Shaping a nanobody interface on a Mycena zinc-binding domain protein

The starting design is a nanobody that rests all three of its CDRs, and part of its framework, against loops and helices of a reverse transcriptase zinc-binding domain-containing protein from Mycena. All structures and binding effects described here are computed predictions, and none has been measured.

Target sequence: MPSSKFRKLTSSLPRKHSSLLFQLRSQHAPLAKHLFRLKKAPSPICQCCGLHEETVAHFLHFCPAHTHARRILRATNRLAAHTKHLLTDASILPDFFIFIQRSGRFHAVYGDFRELERPEEK

Starting nanobody: QVQLVETGGGLVQPGGSLRLSCTASGFTFSINSWTWYRQAPGKQRELVAVINTRSPYKNYTDSVRGRFTISRDNTKNMVYLQMNSLKPEDTAVYYCNVNVGSSWGQGTQVTVSS

Structure prediction before any mutation:
Amino acid sequence: MPSSKFRKLTSSLPRKHSSLLFQLRSQHAPLAKHLFRLKKAPSPICQCCGLHEETVAHFLHFCPAHTHARRILRATNRLAAHTKHLLTDASILPDFFIFIQRSGRFHAVYGDFRELERPEEK
Amino acid sequence: QVQLVETGGGLVQPGGSLRLSCTASGFTFSINSWTWYRQAPGKQRELVAVINTRSPYKNYTDSVRGRFTISRDNTKNMVYLQMNSLKPEDTAVYYCNVNVGSSWGQGTQVTVSS
């Protein structure tokens, strides 16, 4: 069962956004290492870079194929370098899902991720 | 849905060359990388080469390094694979993909035989 904090964080998100967020937090996202373990991918190696196993950490922080999109995300919030904040901070989520959309990585499973409404700015 | 079309395959002798092309359409996300794969009979599909669209980053599987060159044309949404010094073990159906999807084109057959 997802925690009550997770349900509060995701209560206003579209279903596909909350589903992917849950999968990323639980290490069950459809990334190559996980899919390989399930015999649904031919290799655990990231097909975007060809260098390393495609874990959640690799996708979020290290894959060189996503460097440009990641730099944009980190420029909008310095705390985006930390998995904890990326996957738990409601204020980051709109920019995080722009990064997800720019990456295209989950398009085959989820299609496009629409832009989330931002909190009111001061 | 993403549509991928591979072309340029054929029959060549060992030591010959081929240039593969791929186009992608039907997508709304940014293409960040192009990937070539190949699948020989009775084998699993394997990564051959990858290229980023916004950086000079390229990489190749060891068996083709120095013989194959991946390149791209961002304005045409095209990727290419120049294959030189072809060997019988390069015989396979070649596929392209973008940003790791489950959609595959029909591929293009490359056969290297004397």

Numbering runs sequentially along each chain and follows no antibody scheme. CDR1 lies along the target stretch from R102 to D112, while CDR2 covers target C48, C49, L51, P64 and H68. CDR3 reaches between target Q47 and R105, and the binder's framework also leans on Q47. Each trial mutates the best nanobody so far, called the reference, and is judged against it.

Trial 1 combines S33N in CDR1 with V100N in CDR3. The serine only grazes target C48 and A65, whereas the valine packs against Q47, C48 and R105. The result is a predicted loss, with no reliable placement of the binder. Making a packing residue polar may be the cost, but the two mutations cannot be separated.

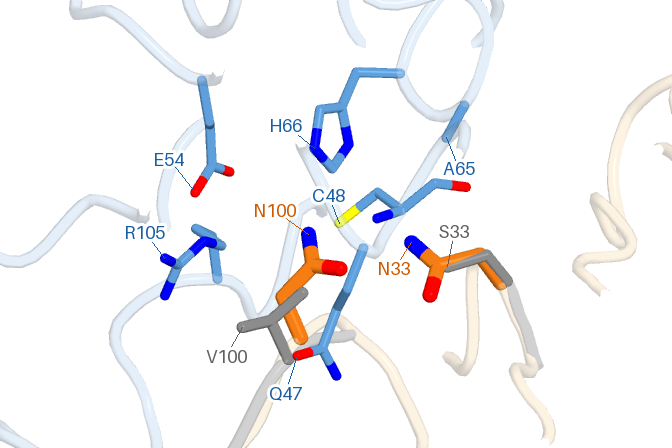
V100N and S33N are laid onto the earlier pose, with old side chains in gray, new ones in orange and target residues, including Q47, C48 and R105, in blue. The close-ups each come from a single predicted structure, whose polar contacts are dashed; only those that persist from model to model count as bonds in the text.

Trial 2 makes N32V in CDR1, replacing an asparagine that hydrogen-bonds to the backbone of target R102. This brings a predicted gain, and the mutation is kept. The valine rests on target G104, where the absence of a side chain probably lets a small nonpolar group sit close. Binder R54 takes over the bond to R102 and binder S33 bonds to the backbone of target Q47, although binder L47 and V100 lose some packing.

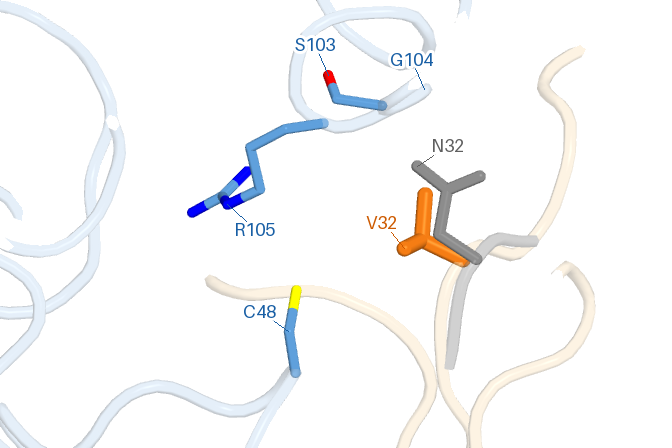
N32V is shown near target S103 and G104, with the old binder laid onto the new pose.

Trial 3 pairs R54N in CDR2 with V100Y. The arginine holds the backbone of target R102, and the valine now only brushes target Q47. A predicted gain follows, and both mutations enter the reference. In a shifted pose, Y100 packs against target C48 and R105, while N54 hardly reaches target H68. CDR1 adds contacts with target G111 and D112, and binder Y57 lets go of target C49. The tyrosine ring plausibly spans a gap that valine cannot, though its share is not isolated.

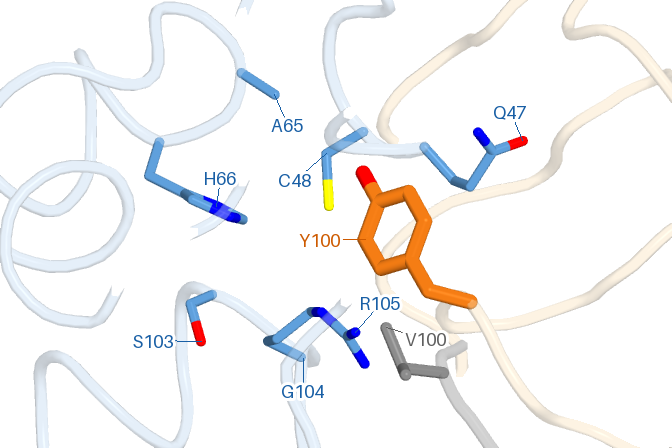
V100Y is shown among target Q47, C48 and R105, with the old binder laid onto the new pose.

Trial 4 introduces F29L and N54Q. The CDR1 phenylalanine lies across target H107, A108 and G111, and the asparagine is in marginal contact with H68. The predicted loss is large, and no dependable pose emerges. Leucine may be a poor substitute for a flat ring here, although the longer amide at 54 could also contribute.

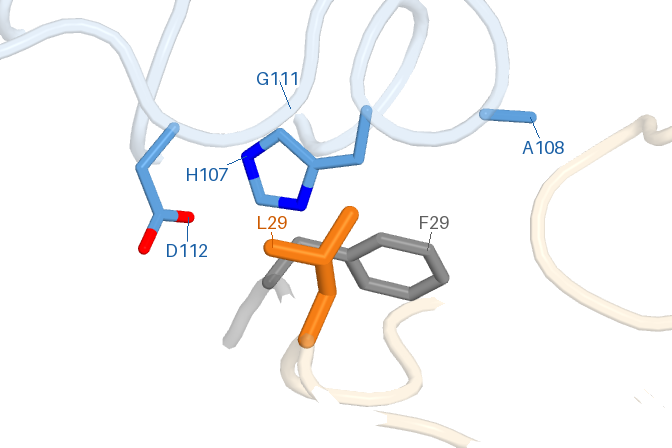
F29L is shown beside target H107, A108 and G111.

Trial 5 tests N99P in CDR3, where the asparagine both packs against and hydrogen-bonds to target H107. It gives a predicted loss. Proline only skims target Q47 and R105, and the binder shifts, gaining contacts at target Q47 and C49 while CDR1 loses some with H107, G111 and D112. Proline cannot donate a hydrogen bond and restricts the backbone, which in this design may unsettle the neighbouring CDR1.

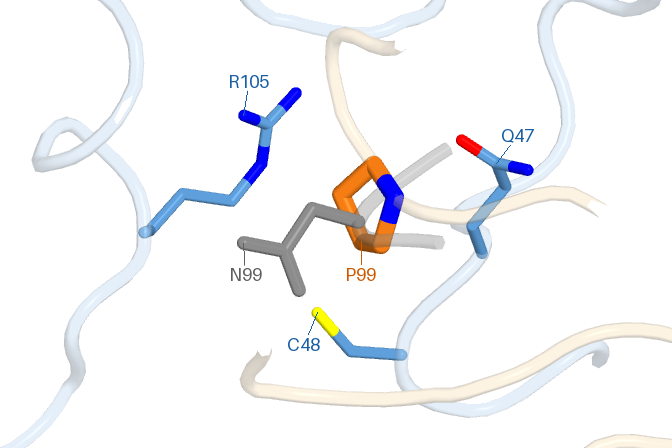
N99P is shown near target Q47, C48 and R105, with the old binder laid onto the new pose.

Trial 6 makes F29Y and G101S. The phenylalanine covers target H107, A108 and G111, and the CDR3 glycine lies just within reach of A108. The pair yields a predicted gain and is carried forward. Both new residues keep the contacts of the old ones, and binder Q44 leaves target P42, so the contacts do not explain the improvement. They do show that the site accommodates tyrosine as well as phenylalanine.

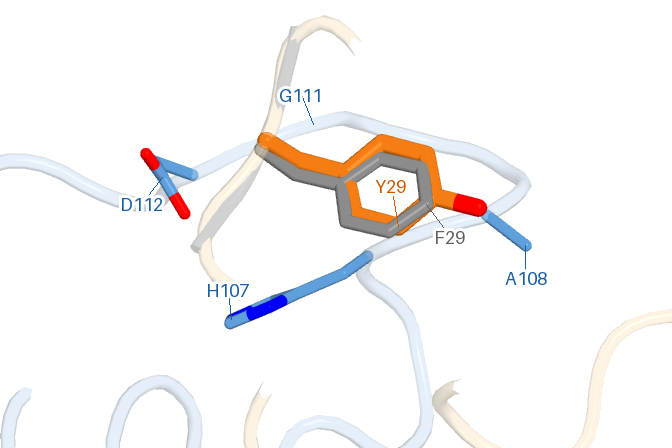
F29Y is shown with target H107, A108, G111 and D112.

Trial 7 combines Y29G, N54K and Y100P. In the reference, Y29 sits on the target's H107 patch, N54 now bonds to the backbone of target R102, and Y100 lies against target Q47, C48 and R105. A large predicted loss results, and the binder cannot be placed with confidence. Removing two aromatic rings at once probably strips away too much packing surface.

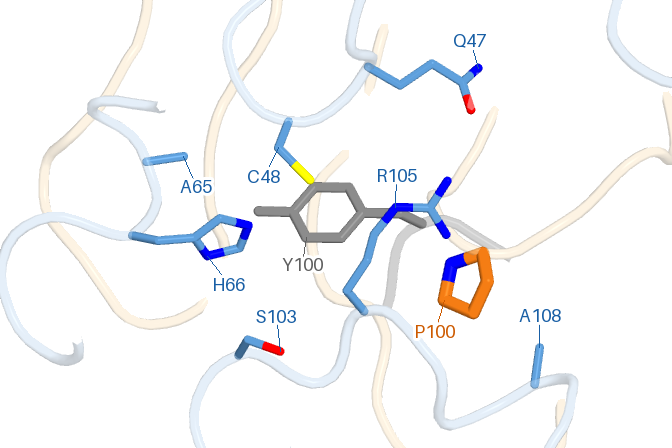
Y100P is shown among target Q47, C48 and R105.

Trial 8 makes the single CDR2 mutation N52Y, at an asparagine that hydrogen-bonds to the backbone of target A65. The outcome is a large predicted loss, without a trustworthy pose. A short amide seems to suit this close approach to the target's main chain better than a bulky ring.

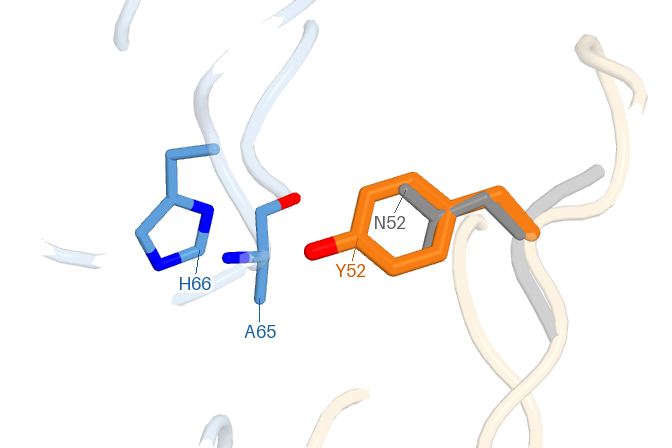
N52Y is laid onto the earlier pose beside target A65 and H66.

Trial 9 brings together Y29R, S55L and N99H. The tyrosine packs against target H107, A108 and G111, the CDR2 serine touches H68, and the asparagine bonds to H107. Together they produce a large predicted loss and leave the pose unresolved. A flexible, charged arginine may fail to replace the ring at 29, but either of the other mutations could share the blame.

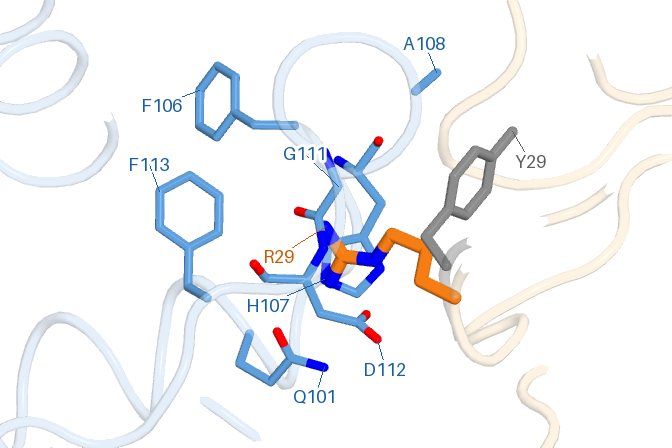
Y29R is laid onto the earlier pose near target H107, A108, G111 and D112.

Trial 10 applies Y29T, S55L and Y57L. Y29 and S55 have the contacts just described, and Y57 in CDR2 rests on target P64 and A65. Again the predicted loss is large, with no credible pose. Aromatic rings often stack well on proline, so leucine at 57 may weaken one patch while threonine at 29 weakens another.

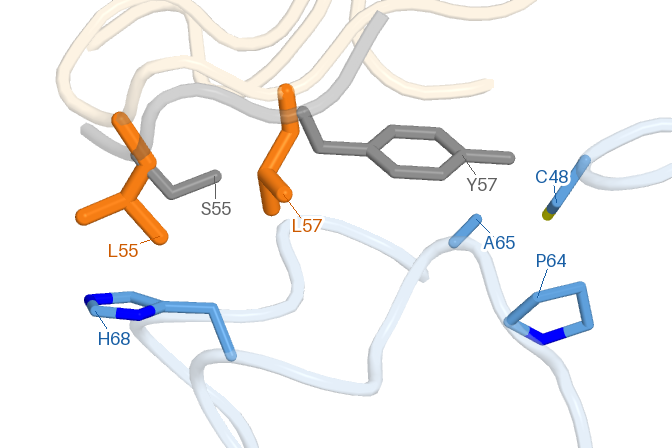
Y57L and S55L are laid onto the earlier pose near target P64, A65 and H68.

Trial 11 consists of Y29D, S30Q and Y100S. The tyrosines occupy their patches around target H107 and Q47. S30 bonds through its backbone to target H107 and D112, and through its hydroxyl to D112. The variant shows a large predicted loss, and its placement is uncertain. Small polar groups probably cannot replace the rings, and aspartate at 29 would also bring negative charge near target D112.

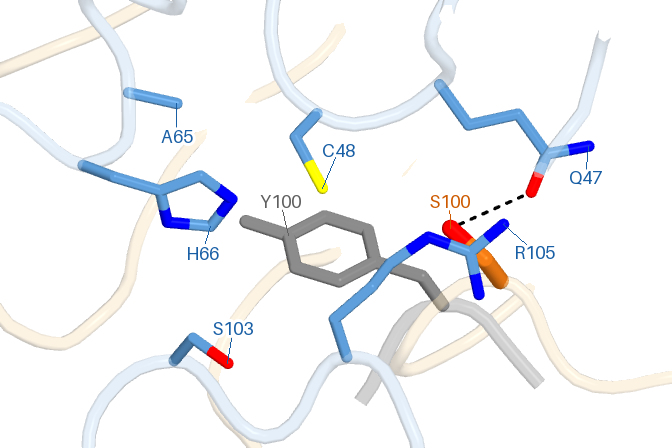
Y100S is shown with target Q47, C48 and R105.

Trial 12 combines T53S, Y57F and N99P. The CDR2 threonine has no stable target contact, the tyrosine lies on target P64 and A65, and the asparagine bonds to H107. The set gives a predicted gain and becomes the reference. S53 still makes no steady contact, F57 extends its packing to target C49, and P99 settles against target Q47. Binder V50, N59 and Y100 gain packing on target C49, L51 and A32 respectively, while contacts from binder S55 to H68 and from Y100 to C48 lapse. Since N99P alone is unfavorable in trial 5, its effect appears to depend on the surrounding sequence, or else its companions outweigh it.

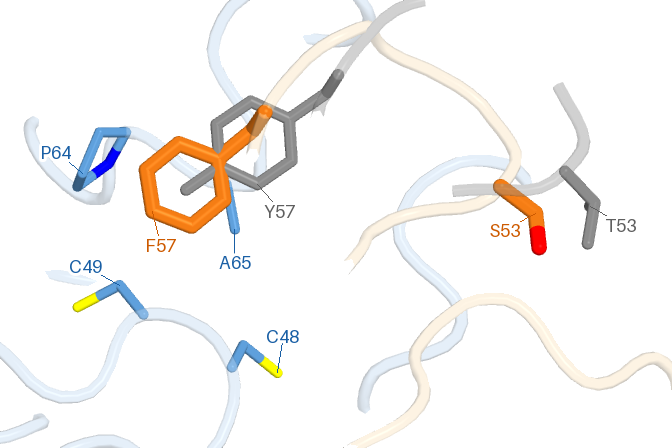
Y57F and T53S are shown with target C48, C49, P64 and A65.

Trial 13 makes V32Q, S33V and N52Y. The valine packs against target S103 and G104, the serine grazes C48, and the asparagine bonds to the A65 backbone. The predicted loss is large. Yet Y52 keeps that bond, adds one to target H66 and packs more widely, while Q32 lies on target G104 and H107 and V33 brushes S103. Binder V50 and N54, however, lose their hold on target C49 and R102. Bulkier residues may make local contacts at the expense of the overall fit, consistent with trial 8.

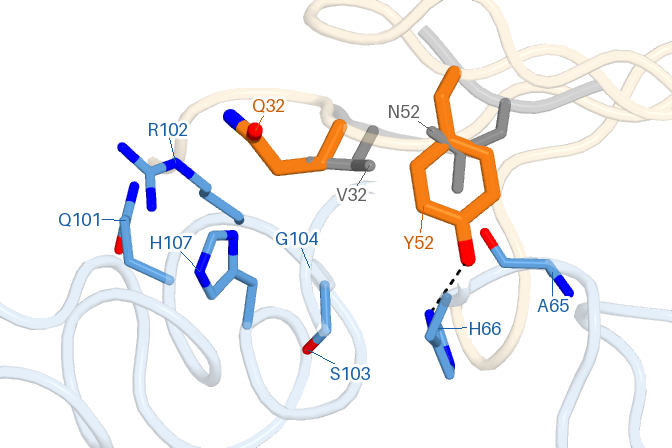
V32Q and N52Y are shown with target A65, H66, S103, G104 and H107.

Trial 14 tests N59D in CDR2, where the asparagine bonds to the backbone of target C49 and packs against L51. This causes a large predicted loss, and no reliable pose remains. Aspartate has nearly the same shape but lacks the amide's hydrogen-bond donor, so the likely cause is a broken bond together with a charge placed beside a leucine.

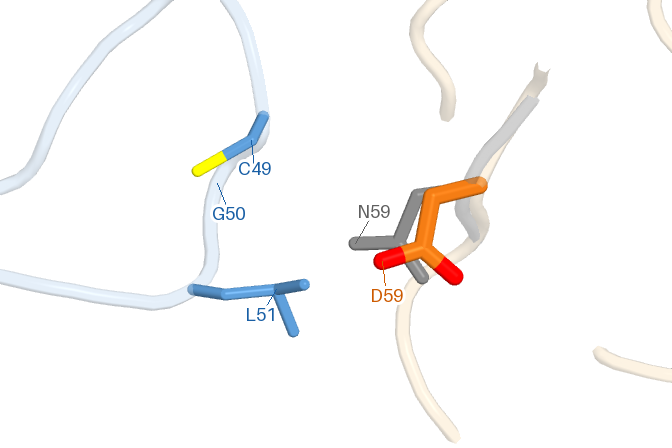
N59D is laid onto the earlier pose beside target C49, G50 and L51.

Trial 15 alters CDR2 with N52D, N54Y and F57M. The asparagines bond to the backbone at target A65 and R102, and the phenylalanine covers C49, P64 and A65. A predicted loss follows. The pose shifts and both bonds disappear, leaving D52 in faint contact, Y54 on target H68 and M57 on target P64 alone. Binder Y29 also slides from target A108 and G111 toward G104, suggesting that these CDR2 residues help keep the whole interface in register.

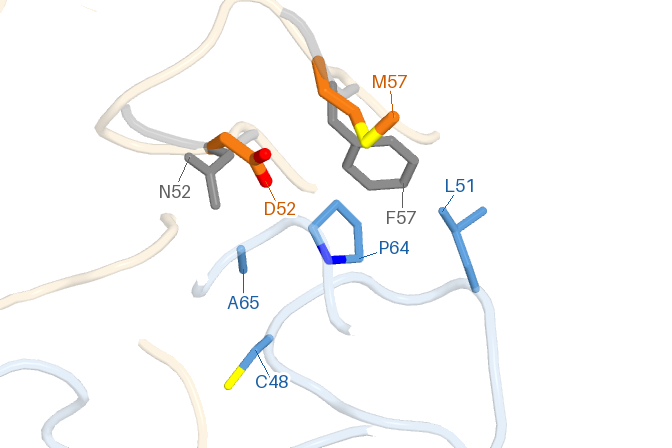
F57M and N52D are shown near target C48, P64 and A65, with the old binder laid onto the new pose.

Trial 16 makes Y100W. The tyrosine packs against target A32, Q47, E54 and R105, and hydrogen-bonds to Q47 and E54. The exchange leads to a predicted loss. Tryptophan reaches further, to target L35 and A41, and its main chain still bonds to Q47, but the side-chain bonds to target E54 and the Q47 backbone are gone. The tyrosine hydroxyl appears to be worth more than the added nonpolar surface.

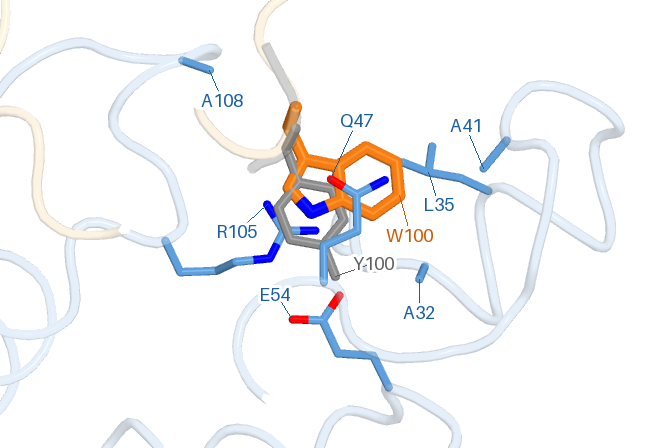
Y100W is shown among target A32, L35, A41, Q47, E54 and R105.

The best design is that of trial 12, a large predicted gain over the start with a confidently modelled interface. It carries F29Y, N32V, T53S, R54N, Y57F, N99P, V100Y and G101S.

Final nanobody: QVQLVETGGGLVQPGGSLRLSCTASGFTYSIVSWTWYRQAPGKQRELVAVINSNSPFKNYTDSVRGRFTISRDNTKNMVYLQMNSLKPEDTAVYYCNVPYSSSWGQGTQVTVSS

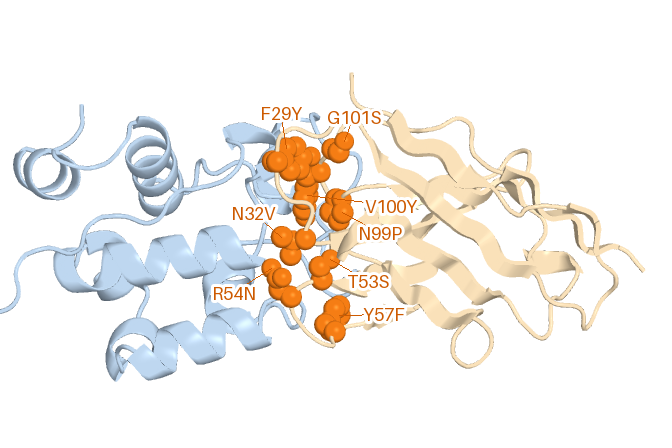
The final complex is shown with the target in pale blue, the binder in pale orange and the side chains that differ from the start as orange spheres.

For this target, the predictions favor a binder with three aromatic anchors: Y29 on target H107, A108 and G111, F57 on target C49, P64 and A65, and Y100 between target Q47 and R105, its hydroxyl bonded to target E54. Around them, compact nonpolar binder residues supply close packing, with V32 on target G104, V50 on C49 and, in a suitable context, P99 on Q47. Short, neutral polar residues complete the interface, binder S30 bonding to target H107 and D112, and binder N52, N54 and N59 to the target backbone. Single mutations argue against a bulky ring at 52, a negative charge at 59 and tryptophan at 100. The evidence for the anchors comes mostly from combined mutations, but every variant that trades one of these rings for a non-aromatic residue is predicted to bind less well.